Side-chain swaps in a nanobody directed at a tetratricopeptide repeat protein

A tryptophan, set in a helix between a glutamine and a nearby phenylalanine, marked the nanobody's site on the target, a tetratricopeptide repeat protein from Polyangiaceae. Acidic residues lay around this aromatic patch. All structures and effects on binding described here were computed by a predictive model, and none was measured at the bench.

Target sequence: MRRIGALVAWSFCLFALGCGSYLGSAQRAYQEGRYLEAAENLGDHEAEVPRLPPAKQANYGLYRGLSLMRLGDHDAASQWLDFAANVEQKRPGSLLPAQRRELEDARDKLAKTVETESATGPLALPTRPVSDEQP

Starting nanobody: QVQLVESGGGLVRPGGSLRLSCAASGSSVSDYSTGWYRQAPGKQRELVARILSFGFTNYADSVKGRFTISRDNAKNAVYLQMNSLKPEDTAVYYCNAYDLNRLNASYWGQGTQVTVSS

A model of the two together, with the target as the first chain:
Amino acid sequence: MRRIGALVAWSFCLFALGCGSYLGSAQRAYQEGRYLEAAENLGDHEAEVPRLPPAKQANYGLYRGLSLMRLGDHDAASQWLDFAANVEQKRPGSLLPAQRRELEDARDKLAKTVETESATGPLALPTRPVSDEQP
Amino acid sequence: QVQLVESGGGLVRPGGSLRLSCAASGSSVSDYSTGWYRQAPGKQRELVARILSFGFTNYADSVKGRFTISRDNAKNAVYLQMNSLKPEDTAVYYCNAYDLNRLNASYWGQGTQVTVSS
């Protein structure tokens, strides 16, 4: 029963997150270590975010933020994780408990990292051109 | 690609108000996440306020209820309304834009000084 339930829960999670859509694809990409793919897929749909229900908004911010953090864009990651945290605060339960823990851990880690990078002054922050998101 | 020019800084008494402006050129500000940061001498630069492309705003706890970020896409500008200013708000204020289509693509203005003192 648990194994069948796990398969159904996985399939249900994929459909519930719109896994035939960019959100489910991005979540799967992140979980499989394809961080650039996750970030690009989410980025292509940013204009849709204000029309998403809270659970989808929080998931959008979480996985875009986590993907950007893994890619080393700590400033942008912080912006998206803060958005996810605000959605969860206003509508508790928008994230699963494990997702809330991952969000909190990532935000704490980024707060330490951003403060360290900022200690060298405003002109010391990286302002480099990046290639298109398709390498 | 985008160039940012801050203005509106100056000397103000405690309890006073200032409005900072960030004029963007070279690109539309609507394509960016934009924010205001500040750095006092000898301190780390900190985020003050941020507005995402779709209008979500976030504020540092120290300025909530006193400062308001806004964006005017027609004028290609971002503003920071600062009310109830305190000496602790004294810093150089920097406008920032993040290019939503590129990694690590932050653009910074040159800064404008805000001094709150008697």

Residues were numbered sequentially along each chain, without an antibody numbering scheme. Every swap was made in the nanobody, and each candidate was compared with the parent sequence, meaning the best design up to that point.

R50A, in CDR2, was predicted to impair binding severely. The arginine had rested against target Q79 and formed a salt bridge with D82. Alanine still touched Q79, but the bridge was gone and the nanobody shifted, suggesting that a long or positively charged side chain suited this acidic neighbourhood.

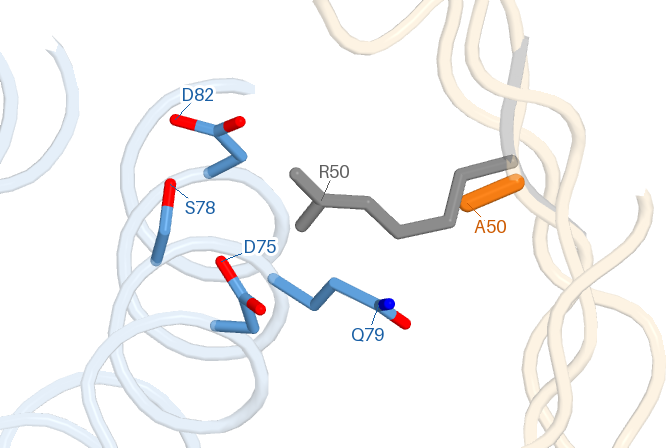
R50A, with the old side chain in gray, the new one in orange, and target D75, S78, Q79 and D82 in blue. The close-ups each come from a single predicted structure, whose polar contacts are dashed; the text follows the consensus of the predictions, so the two can differ.

L100I, in CDR3, gave a poorer predicted binder. The backbone hydrogen bond to target R64 survived, although the pose moved. Isoleucine branches closer to the backbone and may have fitted the loop less well, but the contacts showed no clear cause.

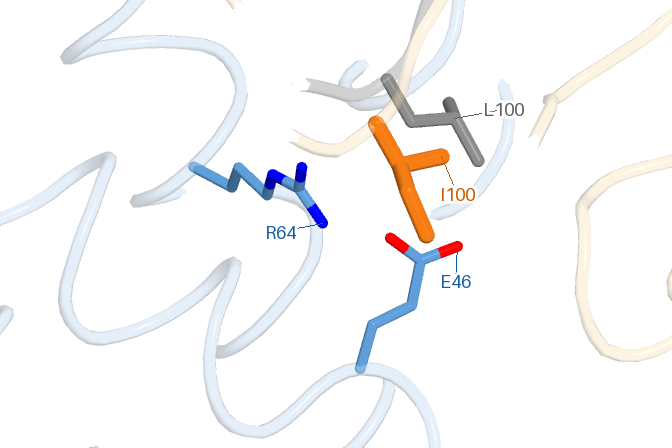
L100I beside target E46 and R64.

Combining S33K in CDR1 with R50H was predicted to be very damaging. The original residues both met target Q79, the serine through a hydrogen bond, and the arginine also paired with D82. The candidate could not be placed reliably on the target, and neither swap could be blamed alone.

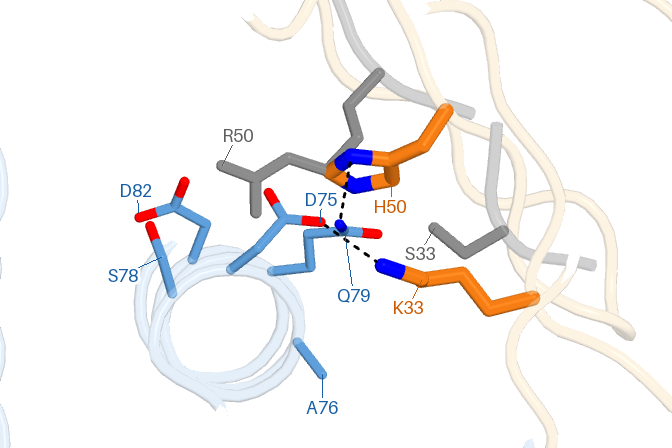
S33K and R50H with target D75, A76, S78, Q79 and D82.

Y98V, in CDR3, was predicted to impair binding. Tyrosine had hydrogen-bonded to target D73 and lain against D73 and A76, whereas valine touched A76 and Q79. New contacts elsewhere, including hydrogen bonds to target D75 and N86, did not compensate, which suggested that a polar link to D73 was valuable.

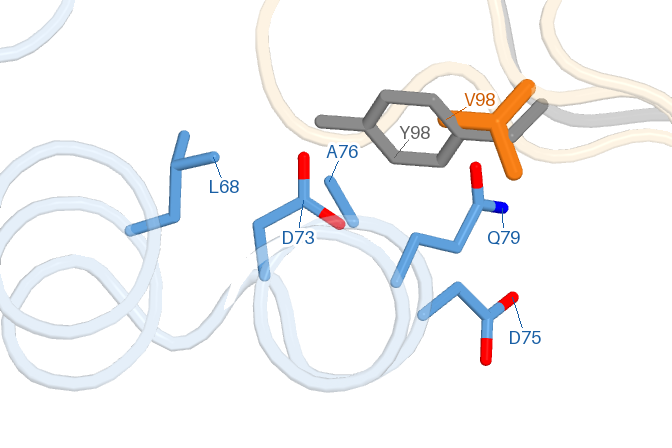
Y98V among target L68, D73, D75, A76 and Q79.

The candidate carrying R50L and L100I was a much poorer predicted binder. Leucine kept contact with target Q79 but could not pair with D82, and isoleucine exchanged the backbone bond to target R64 for contact with E46. The pose moved, and nanobody S33 lost its bond to Q79. Since L100I alone had cost less, the loss of arginine probably added to the damage.

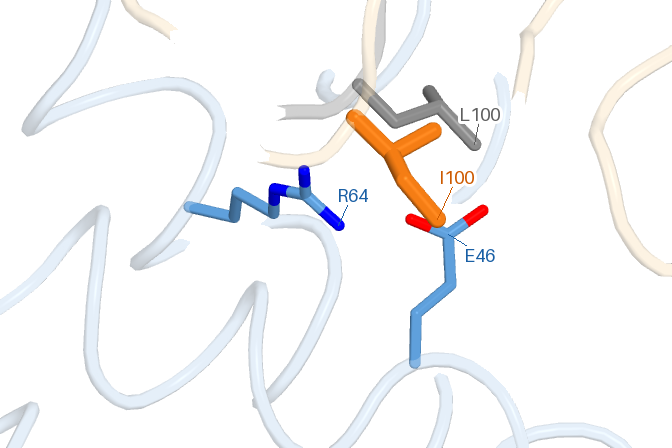
L100I, one swap of the pair, with target E46 and R64.

N104S, in CDR3, was predicted to impair binding greatly. Serine kept the backbone hydrogen bond to target D73 and replaced asparagine's packing there with a further hydrogen bond. The nanobody shifted, but these contacts did not explain so large a loss.

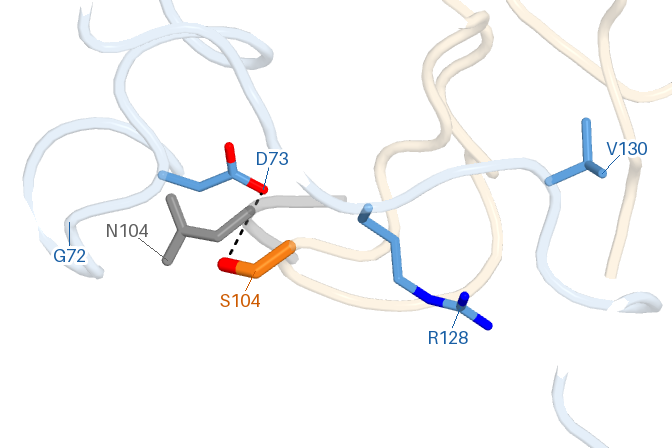
N104S near target G72, D73, R128 and V130.

The CDR2 swap F56I produced a far poorer predicted binder. Phenylalanine had lain against target F83 and N86, and with isoleucine no dependable arrangement of the complex emerged. A broad aromatic face probably covered F83 in a way that a smaller, branched side chain could not.

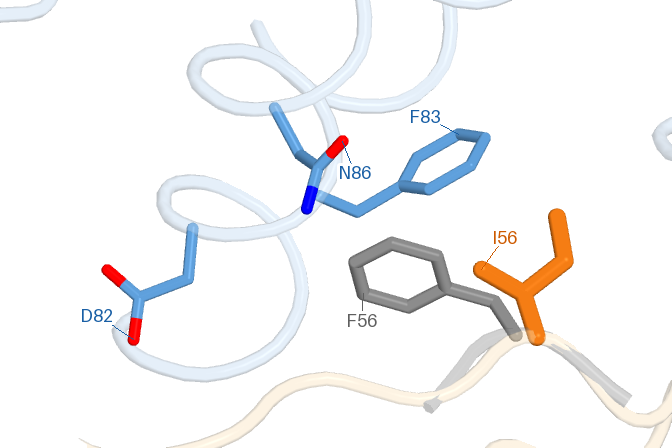
F56I beside target D82, F83 and N86.

Together, F54D in CDR2 and L100A were predicted to be severely damaging. Nanobody F54 had nestled among target E46, V49, P50, W80 and F83, while the L100 backbone bonded to target R64. The candidate's placement was uncertain. A negative charge in a largely nonpolar hollow beside a glutamate was a plausible cause, although the alanine may also have contributed.

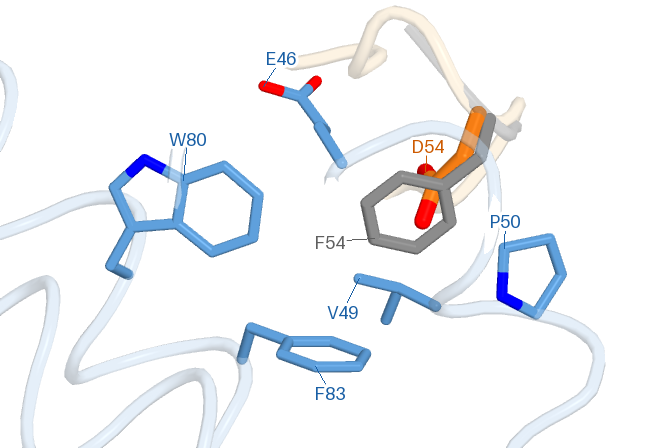
F54D laid onto the parent's pose, with target E46, V49, P50, W80 and F83.

S33R with the CDR3 swap R102K was a much poorer predicted binder. Serine had hydrogen-bonded to target Q79, whereas nanobody R102 only grazed target D73. No trustworthy pose was found. As with S33K, a long side chain may have overcrowded position 33, but neither was tested alone.

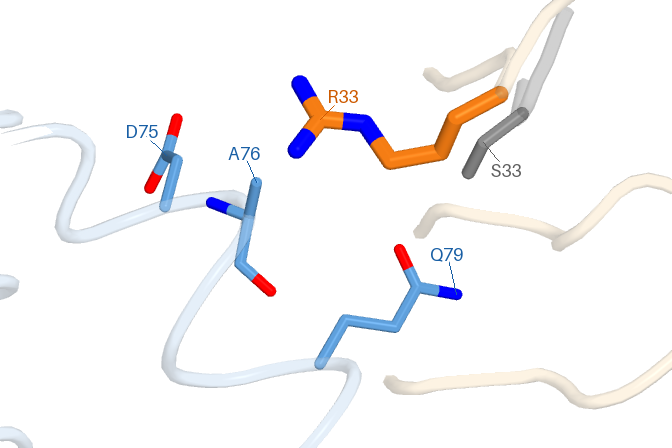
S33R with target D75, A76 and Q79.

F54I and N58T, both in CDR2, were predicted to improve binding. Isoleucine met the same target residues as phenylalanine, including V49, W80 and F83, so the hollow apparently did not require an aromatic ring. Threonine gave up asparagine's hydrogen bond to target D82, the pose shifted, and framework Q44 stopped packing against target E115. The contacts did not explain the gain or assign it to either swap. Both entered the parent sequence.

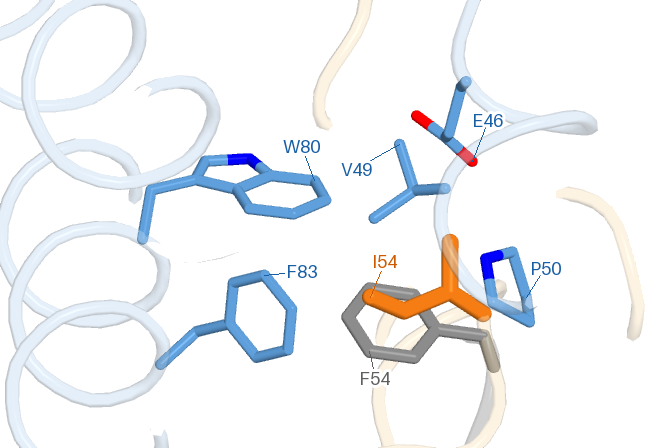
F54I among target E46, V49, P50, W80 and F83.

L52M, also in CDR2, was predicted to be advantageous. Methionine lay against target Q79 and W80, just as leucine had in the parent sequence. Its flexible, unbranched chain may have followed the tryptophan's surface more closely. The swap was carried forward.

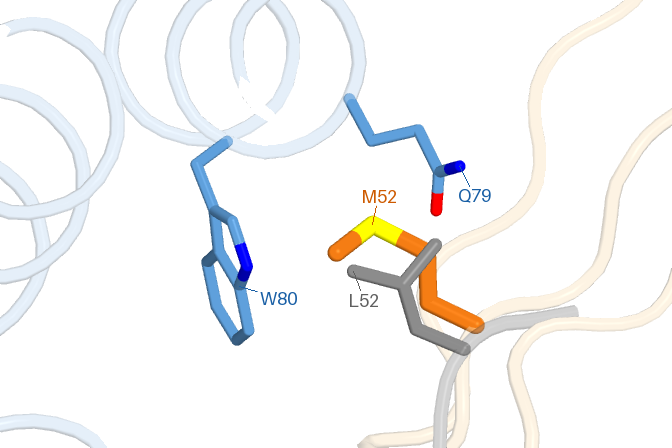
L52M beside target Q79 and W80.

R102H was predicted to be tolerated, leaving binding about the same. Either side chain only brushed target D73, consistent with a peripheral position. A shift in pose brought framework R45 against target L125 without evident benefit, and the swap was not kept.

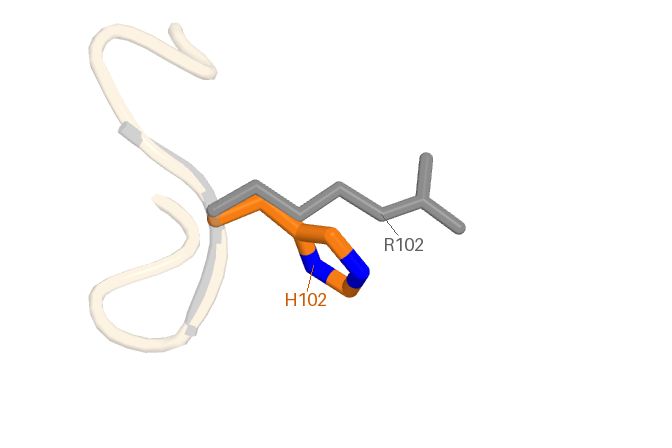
R102H, with no target residue close enough to be drawn.

The CDR3 pair Y98K and A105H gave a better predicted binder. Lysine replaced tyrosine's hydrogen bond to target D73 with a salt bridge and still lay along D75 and A76. Histidine made glancing contact with target Q134, where alanine had had no steady partner, and nanobody N104 gained a hydrogen bond to the backbone of target G72. Charge pairing was a plausible contributor, although the swaps were not separated. Both joined the parent sequence.

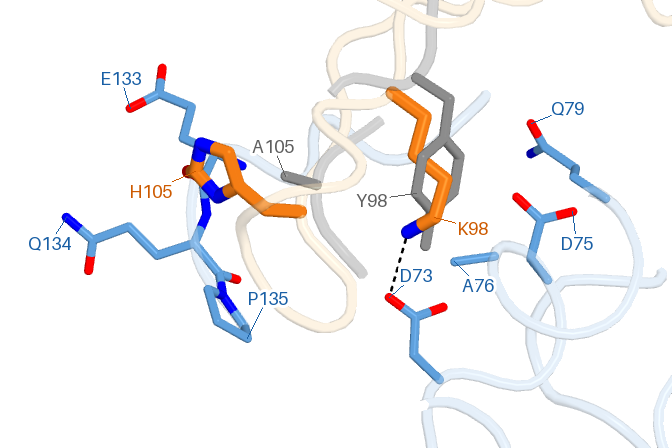
Y98K and A105H with target D73, D75, A76, Q79, E133, Q134 and P135.

R50T with I54H was predicted to impair binding severely. In a shifted pose, the more polar histidine kept target P50, W80 and F83 but lost E46 and V49. Threonine touched target Q79 as arginine had. R50 no longer bridged to target D82 in this parent sequence, so loss of that bridge could not explain the result, while poorer filling of the hollow might have contributed.

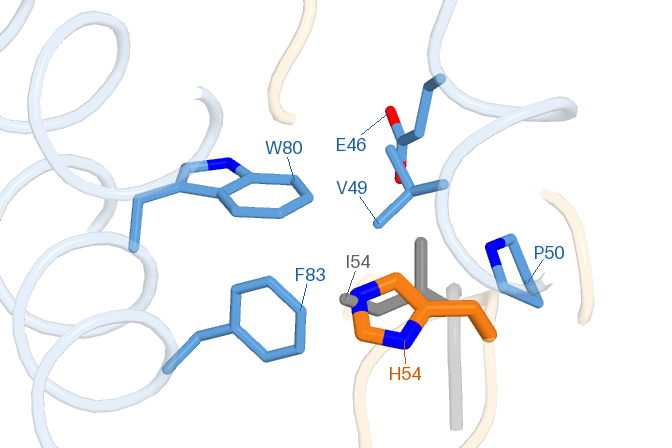
I54H among target E46, V49, P50, W80 and F83.

T34V in CDR1 and N104G were together predicted to be neutral. Position 34 had no lasting target contact before or after. Glycine kept the backbone bond to target D73 as the pose moved, but lost the packing there and the bond to G72. The asparagine side chain thus seemed dispensable in this setting, which left the earlier serine result unexplained. Neither swap was retained.

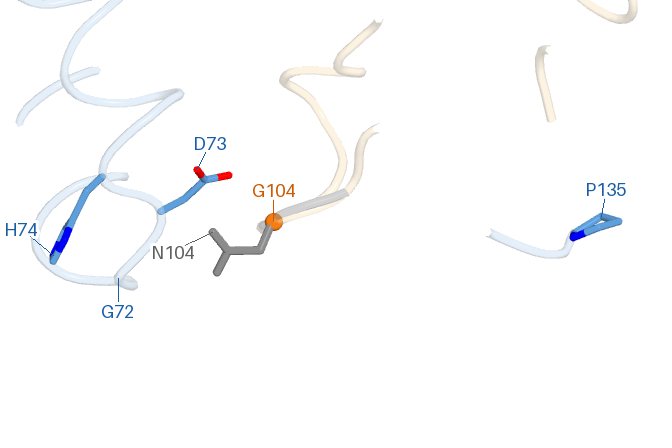
N104G near target G72, D73, H74 and P135.

S33G combined with L103F in CDR3 made a far poorer predicted binder. Glycine lost the hydrogen bond to target Q79, while phenylalanine kept leucine's contact with target L71 and also reached D73. Nanobody N104 lost its bond to G72 and its packing against D73, and a new salt bridge from nanobody R50 to target D75 did not make up the difference. The missing hydroxyl, the bulkier ring or both could have been responsible.

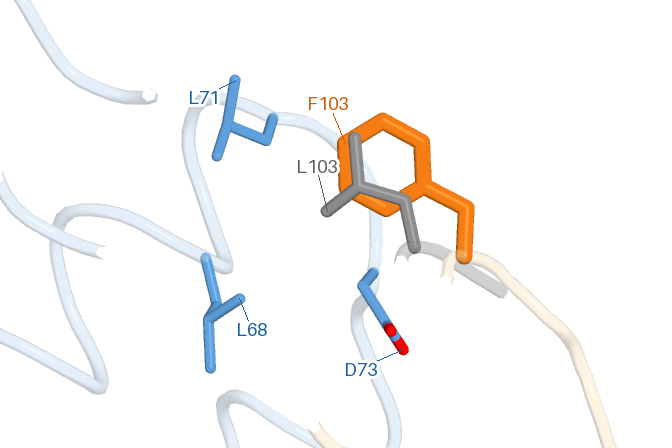
L103F beside target L68, L71 and D73.

N104R was predicted to be tolerated, with no clear change in binding. Arginine preserved asparagine's contacts with target G72 and D73 and added a hydrogen bond to the backbone of L71. The cost of ordering a long, flexible side chain may have offset that bond. The parent sequence stayed as it was.

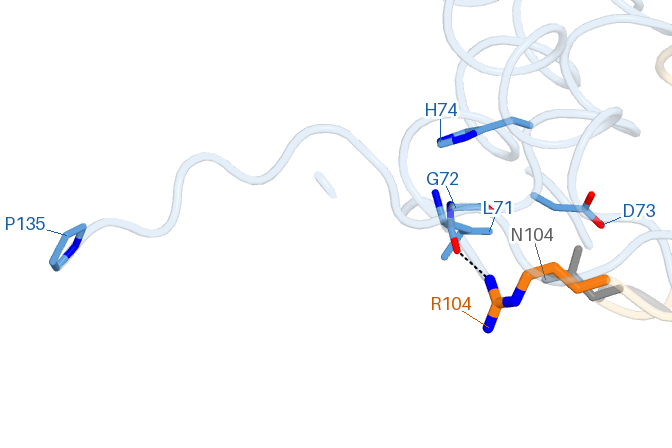
N104R with target L71, G72, D73, H74 and P135.

The CDR2 swaps S53K and I54Y were predicted to impair binding. Serine's hydrogen bond to target E46 gave way to a faint contact with lysine, despite the opposite charges. Tyrosine touched target E46, A47 and P50 but, as the pose shifted, lost isoleucine's contacts with V49, W80 and F83. Either loss could have accounted for the decline, and the candidate was set aside.

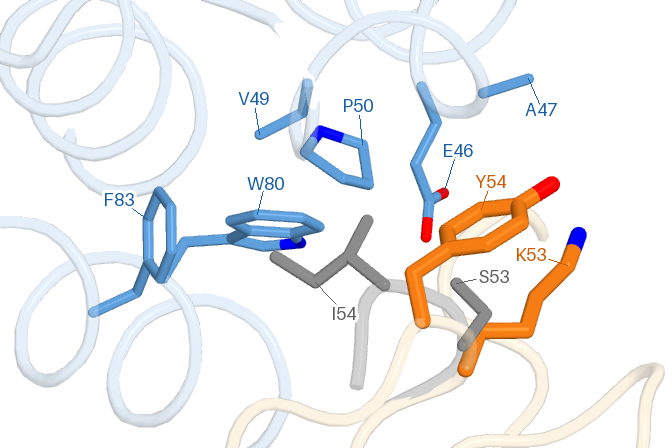
S53K and I54Y with target E46, A47, V49, P50, W80 and F83.

The best design overall carried L52M, F54I, N58T, Y98K and A105H. It was a far better predicted binder than the starting nanobody, and its interface was modelled with confidence.

Final nanobody: QVQLVESGGGLVRPGGSLRLSCAASGSSVSDYSTGWYRQAPGKQRELVARIMSIGFTTYADSVKGRFTISRDNAKNAVYLQMNSLKPEDTAVYYCNAKDLNRLNHSYWGQGTQVTVSS

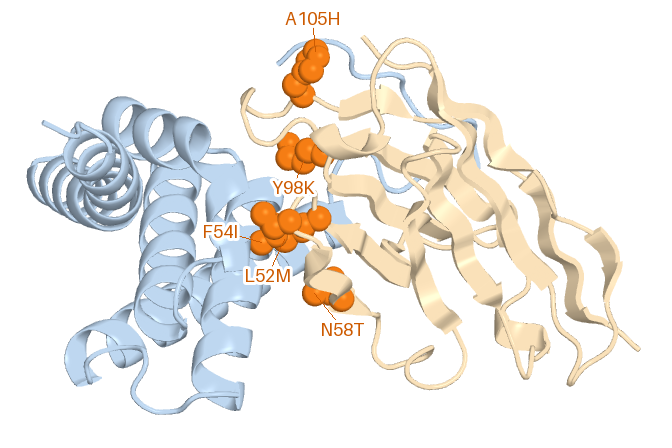
The whole final complex, with the target in pale blue, the nanobody in pale orange and the side chains that differ from the start as orange spheres.

Taken together, the predictions favored nonpolar CDR2 side chains over the target's aromatic patch: methionine at 52 against W80, isoleucine at 54 in the hollow lined by V49, P50, W80 and F83, and phenylalanine at 56 against F83. Around them, the preferred design placed serines at 33 and 53 to bond with target Q79 and E46, and arginine at 50 against Q79. In CDR3 it used lysine at 98 to pair with target D73, leucine at 100 against A76 and W80, and leucine at 103 against L71.

Nanobody position 102 accepted histidine, and position 104 accepted arginine or, alongside T34V, glycine, although serine there fared badly in the starting design. Single swaps argued against alanine at 50, isoleucine at 56 or 100, and valine at 98. With less certainty, because the swaps came in pairs, the predictions also disfavored other replacements for R50, the removal of either serine, a bulky ring at 103, and charged or polar groups at 54.